# Point mutations in a minibinder against a PTS EIIA type-2 domain

The target is a PTS EIIA type-2 domain-containing protein from unclassified Candidatus Omnitrophota.

Target sequence: MQARLSDFFKKDFCSLDLKAATKEGAIREIAALLSKSGKLKDNERFVSDLLGKWRHNPGCFDKKTAIAHSLSESVDGLVAGFGRSKNGIDFNAPDCEKANLVFLIGANPRDLDIYLVMLAKLSKLLSEEFFRRELSSAVTHSEIISIIKRFEVR

Starting binder sequence: MRTIEENKEIIKKVFETFKEEGFDPDDPNFMHLLFQIFIDLLPKVPEDDRDEIKEFFFEQMNKFIEN

Predicted complex (target, then binder):
């Protein structure tokens, strides 16, 4: 059976109201949620791997969405987190829009295949306006997961 | 350390994976994500091979866009 986004996105790794105002703050806030997975061998190293990637390159995605992602030796397998920001966070998007939907994906380099599949699947879903609207309108963490499950139809 | 042929095969896998997942080549987010993944991979490429690997990446990208 193929891996699904909902195998990795869990209620405990989602925030409906990111408190951070900056890119770094948002990454740290979501990574703190992911620390609950037990899959981060070194939380500070994982955050550093993500931030190091973005010092010189935008971690951007259009349509008020950002996907912060990195391969990291500090991850066991793959981790996936989500955060929503009402005011938006500047990820240097090409359309100059702030990101209201922020995704965080990390994976061990040995798990490159699943990393690529998850990024491709997520990117495909985020191209759909209805998916983004559903995530923006969700009221509970369970709704976030249900939306992902519903839209990732095999 | 990976050979240049191994790194080219990884780049092919990136584009094949996105094609198999049903990407839309007209989606601007496709280009941004592919570039970010390439940035992820490039530091693991030996410095002497990086120019050729960059050329190969853009060759594969053009091929997938045109097909």
């Amino acid at each position: 059976m193929q891996a699904r986004l909902s195998d990795f996105f869990k209620k405990d790794f989602c925030s409906l109201d990111l408190k951070a105002a900056t890119k770094e703050g948002a990454i740290r806030e979501i990574a703190a949620l992911l620390s609950k997975s037990g899959k981060l061998k070194d939380n500070e190293r994982f955050v550093s791997d993500l931030l190091g990637k973005w010092r010189h390159n935008p971690g951007c995605f259009d349509k008020k969405t950002a996907i912060a992602h990195s391969l990291s030796e500090s991850v066991d397998g793959l981790v996936a987190g989500f955060g929503r920001s009402k005011n938006g966070i500047d990820f240097n998007a090409p359309d100059c829009e702030k990101a209201n939907l922020v995704f965080l994906i990390g994976a061990n380099p040995r798990d490159l295949d699943i990393y690529l599949v998850m990024l491709a699947k997520l990117s495909k879903l985020l191209s759909e306006e209805f998916f983004r609207r559903e995530l923006s309108s969700a009221v509970t963490h369970s709704e976030i997961i249900s939306i992902i499950k519903r839209f990732e139809v095999r | 350390m990976r050979t240049i042929e191994e790194n080219k095969e990884i780049i092919k896998k990136v584009f094949e994976t996105f094609k198999e997942e049903g990407f839309d080549p007209d989606d601007p987010n496709f280009m941004h994500l592919l570039f970010q993944i390439f940035i992820d991979l490039l530091p693991k490429v030996p410095e002497d091979d990086r120019d050729e690997i960059k050329e190969f990446f853009f060759e594969q990208m053009n091929k997938f866009i045109e097909n």

All structures and binding effects described here are computed predictions, not measurements.

## 1. N29Y

N29Y, in the binder's second helix, has a negative predicted effect relative to the starting design. Asn29 lies against target Phe61 and hydrogen-bonds to the backbone of target Asp62. Tyrosine gives up both interactions and instead meets target Cys60, Asp62, Ser123 and Leu126, which apparently does not compensate.

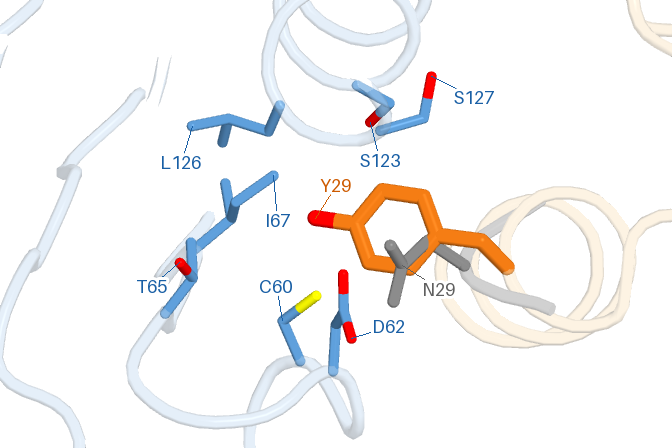
N29Y, with the old side chain in gray, the new one in orange and target residues, including Cys60, Asp62, Ser123 and Leu126, in blue. Here and below, any dashes link polar atoms that lie close in one sampled model; the text counts only contacts that most of the models share.

## 2. E21D

For E21D, in the first helix, the predicted effect is strongly negative. Binder Glu21 rests on target Ala120 and forms a salt bridge with target Lys121. Aspartate cannot be placed reliably; it keeps the charge but, being one carbon shorter, may lack the reach.

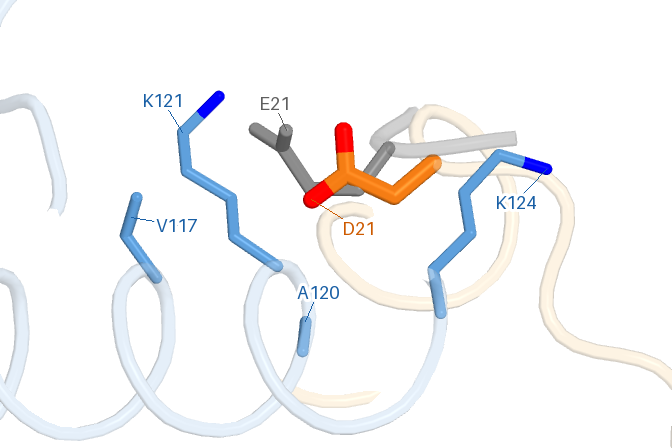
E21D beside target Val117, Ala120, Lys121 and Lys124.

## 3. D27H

The loop mutation D27H is predicted to be roughly neutral. Binder Asp27 only grazes target Ser127, whereas histidine contacts target Phe61, Asp62 and Ser127, and binder Asn29 gains a hydrogen bond to the Phe61 backbone. These additions bring no clear benefit, so the starting design is retained.

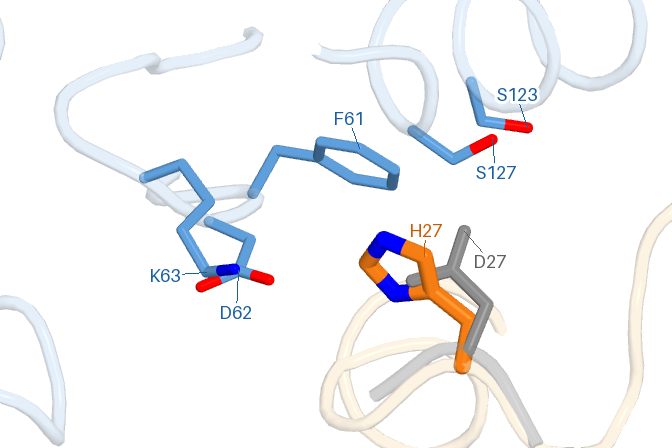
D27H near target Phe61, Asp62 and Ser127.

## 4. N29E

The predicted effect of N29E is negative. Glutamate preserves the contact with target Phe61, but loses the backbone hydrogen bond to target Asp62 and brings a like charge close to it. Tyrosine loses the same bond, suggesting that it matters at this position.

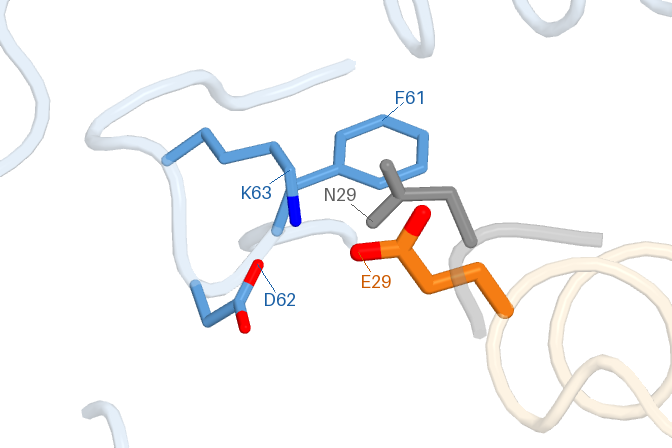
N29E with target Phe61, Asp62 and Lys63.

## 5. H32L

H32L, in the second helix, leaves predicted binding essentially unchanged and is not kept. Binder His32 has marginal contact with target Cys60. Leucine settles against target Pro58, and binder Phe30 picks up target Ser123, but neither contact seems to add much.

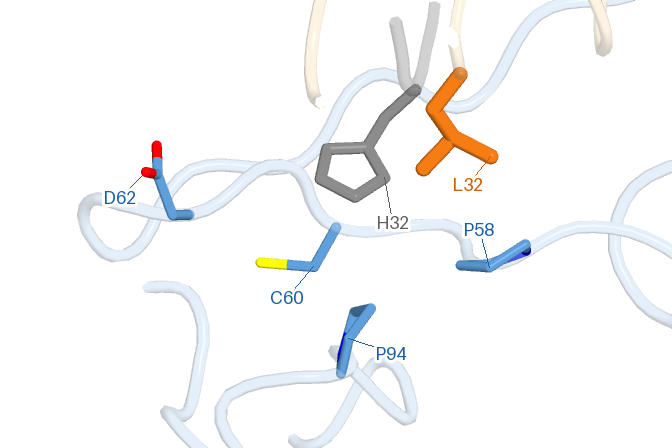
H32L alongside target Pro58 and Cys60.

## 6. Q36K

With Q36K, also in the second helix, the predicted effect is negative. Binder Gln36 hydrogen-bonds to target His69, while the placement of lysine is uncertain. An amide can both donate and accept hydrogen bonds, which may suit histidine better than a charged donor does.

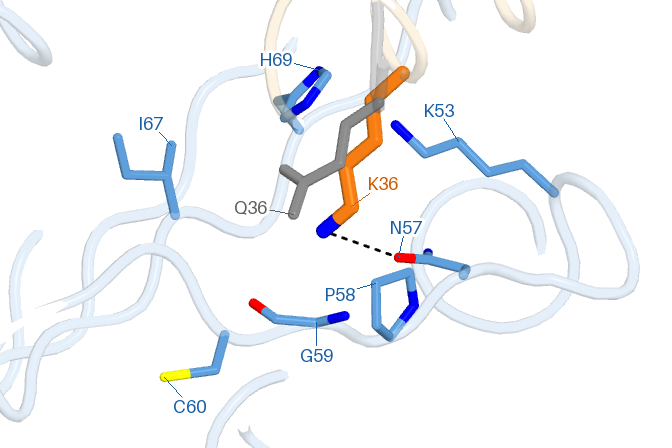
Q36K among target Lys53, Pro58 and His69.

## 7. I37T

I37T gives a candidate with a negative predicted effect. From the second helix, binder Ile37 nestles against target Leu116 and Leu119. The model does not settle on a position for threonine, which is smaller and more polar and probably covers these leucines less well.

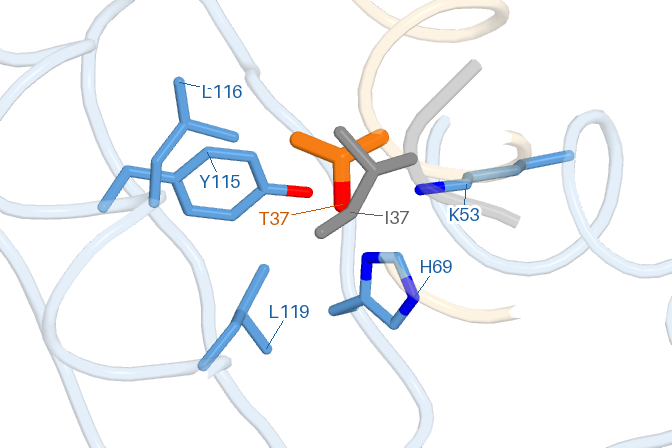
I37T facing target Tyr115, Leu116 and Leu119.

## 8. D27P

The effect of D27P is predicted to be negative. Binder Asp27 has only a glancing contact with target Ser127 to lose, and proline has no dependable modelled position. The contacts do not explain the result, though proline could restrict the loop's backbone.

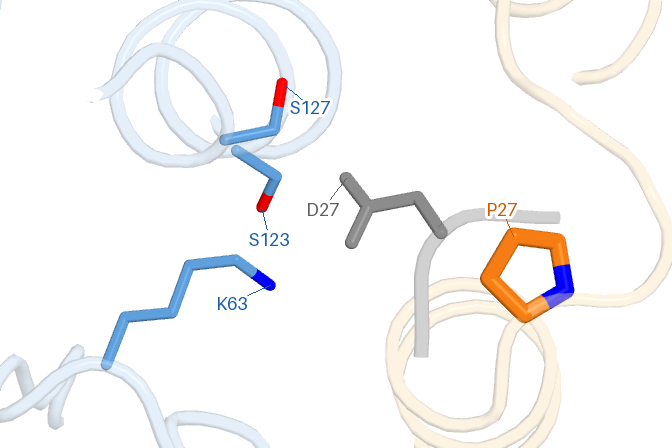
D27P near target Lys63, Ser123 and Ser127.

## 9. D40F

D40F, in the second helix, has a large negative predicted effect. Binder Asp40 forms a salt bridge with target Lys53 and a hydrogen bond with target Tyr115. Phenylalanine, which is not confidently placed, can make neither, and its ring may be too bulky for this site.

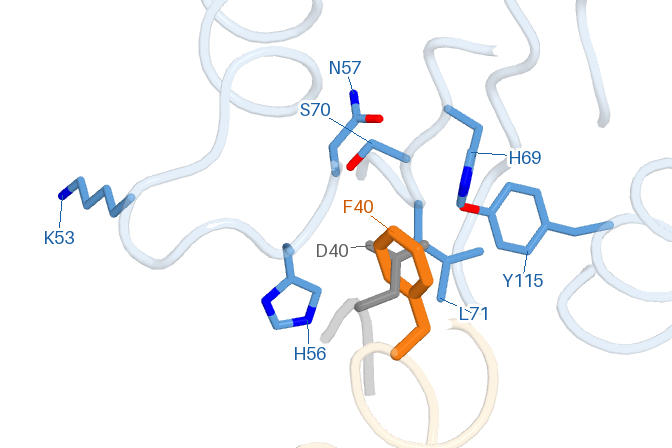
D40F amid target Lys53, His69, Leu71 and Tyr115.

## 10. L41M

For L41M, the predicted effect is negative. Binder Leu41, in the second helix, makes a hydrophobic contact with target Leu112. Methionine's arrangement is unresolved; although also nonpolar, its flexible chain may fit less snugly than branched leucine.

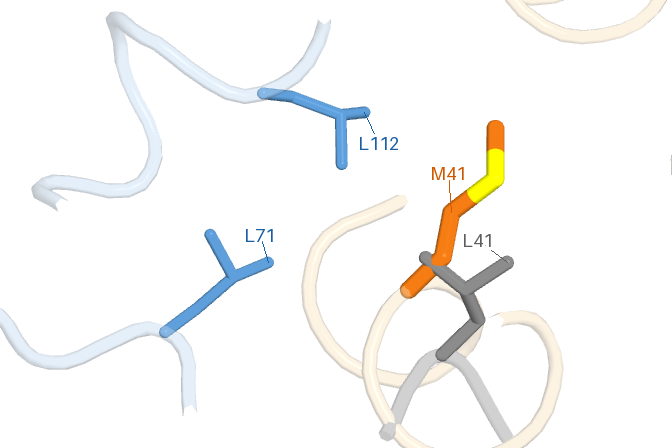
L41M with target Leu71 and Leu112.

## 11. F18E

The first-helix mutation F18E is strongly negative in its predicted effect. Binder Phe18 covers target Ala120, whose small side chain leaves room for a ring. Glutamate has no reliable placement, and burying a charge against this nonpolar surface is likely to be costly.

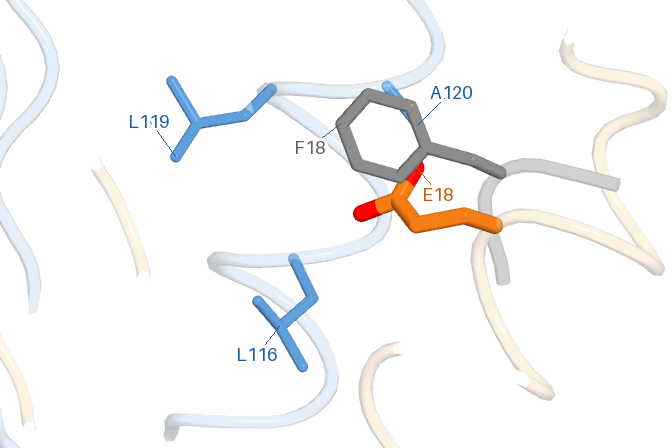
F18E opposite target Leu116, Leu119 and Ala120.

## 12. D40Q

D40Q has a large positive predicted effect, and this candidate replaces the starting design as the best design so far. Glutamine gives up the salt bridge with target Lys53 but still touches that residue and keeps the hydrogen bond to target Tyr115. It adds contact with target Ser70 and hydrogen bonds to target His69 and the backbone of target Leu71. Binder Phe18 also gains contact with target Leu119.

Taken with D40F, this suggests that the site rewards hydrogen bonding more than charge or bulk, with the longer amide reaching partners that aspartate does not.

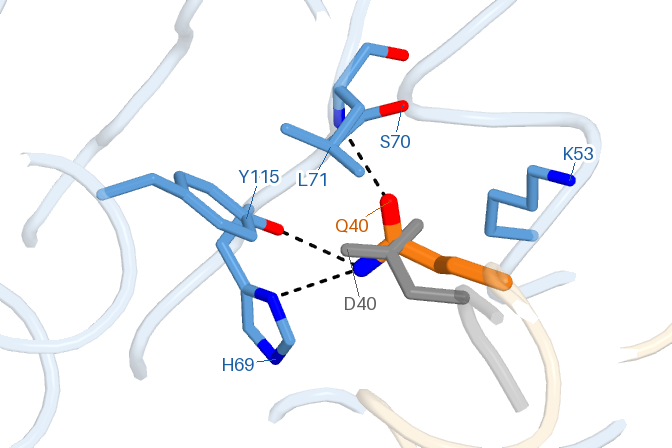
D40Q among target Lys53, His69, Ser70, Leu71 and Tyr115.

## 13. E21R

Added to the D40Q design, E21R has a strongly negative predicted effect. Arginine lies against target Val117, losing glutamate's contact with target Ala120 and its salt bridge with target Lys121. Together with E21D, this implies that both negative charge and sufficient length matter here.

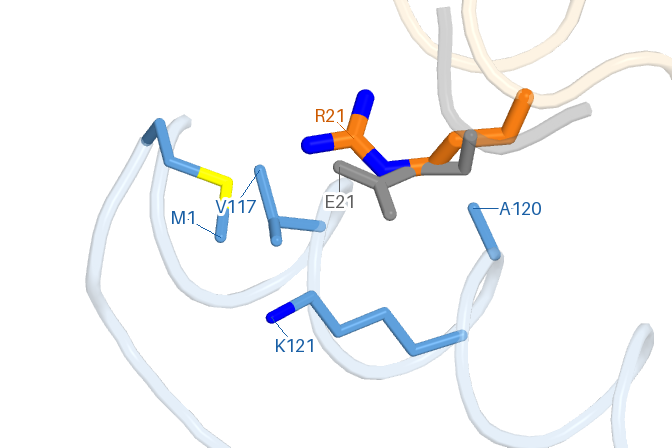
E21R beside target Val117, Ala120 and Lys121.

## 14. D27S

D27S is predicted to have a negative effect compared with the best design so far. The faint contact with target Ser127 disappears, and serine finds no lasting partner. Binder Asn29 loses its backbone hydrogen bond to target Asp62, and binder Leu33 loses target Leu119. These indirect losses may outweigh the gains, which include binder Phe30 meeting target Phe61 and binder Gln40 bonding to the backbone of target His69.

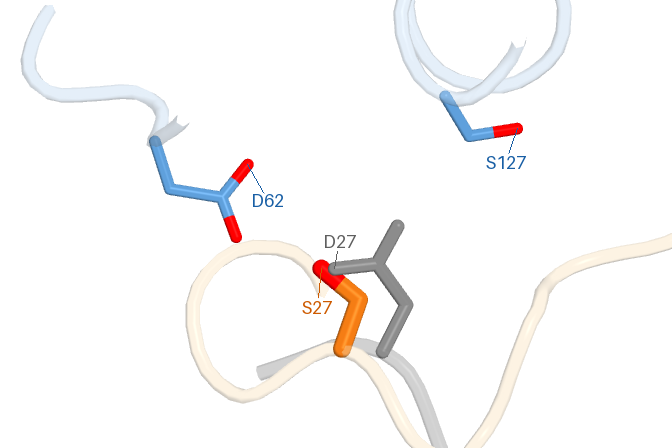
D27S with target Asp62 and Ser127.

## 15. F23A

For the loop mutation F23A, the predicted effect is positive, and it joins D40Q in the best design so far. Binder Phe23 lies against target Ser123 and Lys124, whereas alanine makes no persistent target contact. Binder Phe30 now reaches Lys124, so removing one ring may let another sit better, although the contacts alone do not establish this.

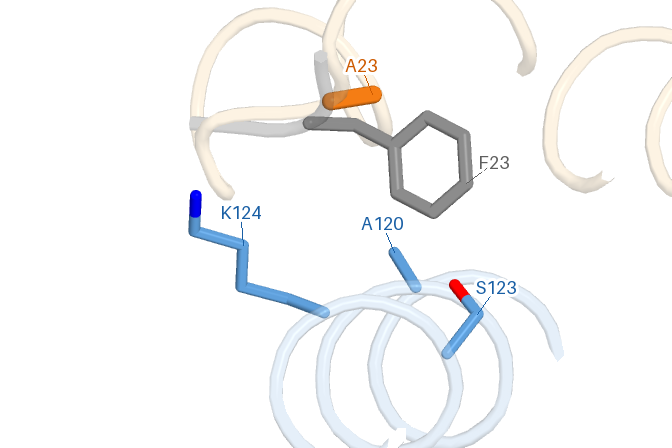
F23A near target Ala120, Ser123 and Lys124.

## 16. F18L

In the design carrying D40Q and F23A, F18L has a large negative predicted effect. Binder Phe18 sits against target Leu119 and Ala120, while leucine merely brushes target Leu116 and Ala120. Binder Lys13, Glu21 and Asn29 also lose packing against target Leu116, Lys121 and Asp62, respectively. With glutamate disfavored too, the position appears to need the ring's size and shape as well as its hydrophobicity.

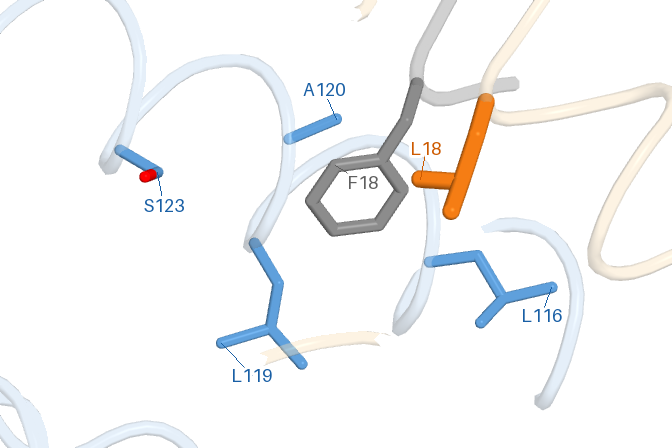
F18L facing target Leu116, Leu119 and Ala120.

## 17. K44H

The predicted effect of K44H, in the second helix, is strongly negative. Binder Lys44 only skims target Pro109, and histidine holds no consistent contact with the target. So small a change in contacts does not explain so large an effect.

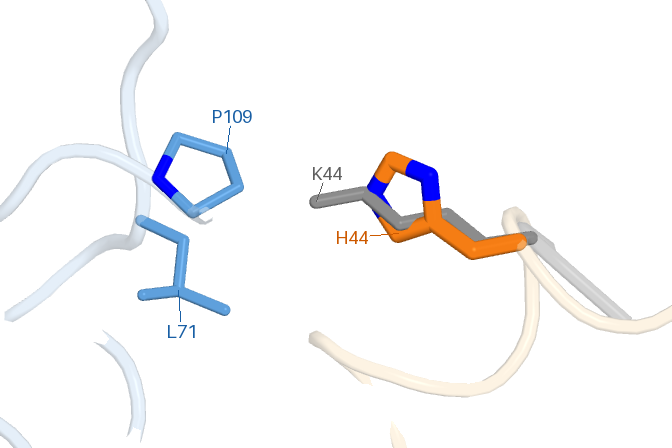
K44H alongside target Leu71 and Pro109.

## The resulting design and the target's preferences

The best design overall carries F23A and D40Q. Its predicted binding is far better than that of the starting design, and its interface is modelled with confidence.

Final binder sequence: MRTIEENKEIIKKVFETFKEEGADPDDPNFMHLLFQIFIQLLPKVPEDDRDEIKEFFFEQMNKFIEN

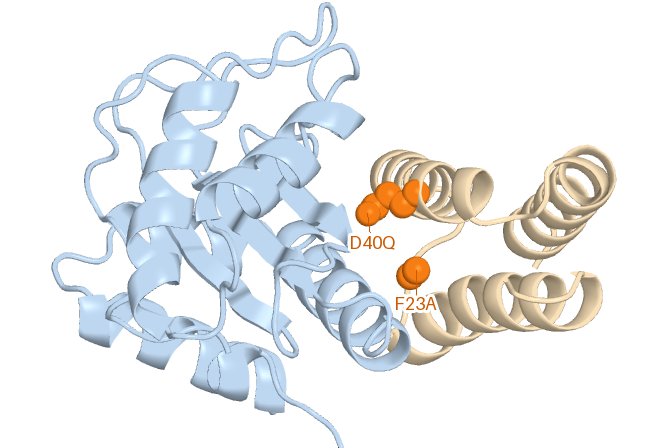
The final complex, with the target in pale blue, the binder in pale orange and the side chains changed by F23A and D40Q as orange spheres.

The predictions favor a binder that covers the target helix from Leu112 to Ala120 with closely fitting, mostly nonpolar side chains. Binder Ile10, Val14, Thr17 and Leu33 contribute to this surface, and the substitutions support an aromatic ring at binder position 18, isoleucine at 37 and leucine at 41. Along the same helix, binder Lys13 pairs with target Asp113, and binder Glu21 supplies the charge and reach for target Lys121.

Against the target's strand and loop residues, the predictions favor neutral amides: binder Asn29 for the backbone of target Asp62, binder Gln36 for target His69, and binder Gln40 for target His69, Leu71 and nearby Tyr115. In the binder loop, alanine is preferred to phenylalanine at 23, and aspartate or histidine to proline or serine at 27.

The binder changes to avoid, according to these predictions, are shrinking or charging Phe18, shortening Glu21 or reversing its charge, exchanging the amides for charged or aromatic groups, and replacing Lys44 with histidine, despite how little that lysine touches the target.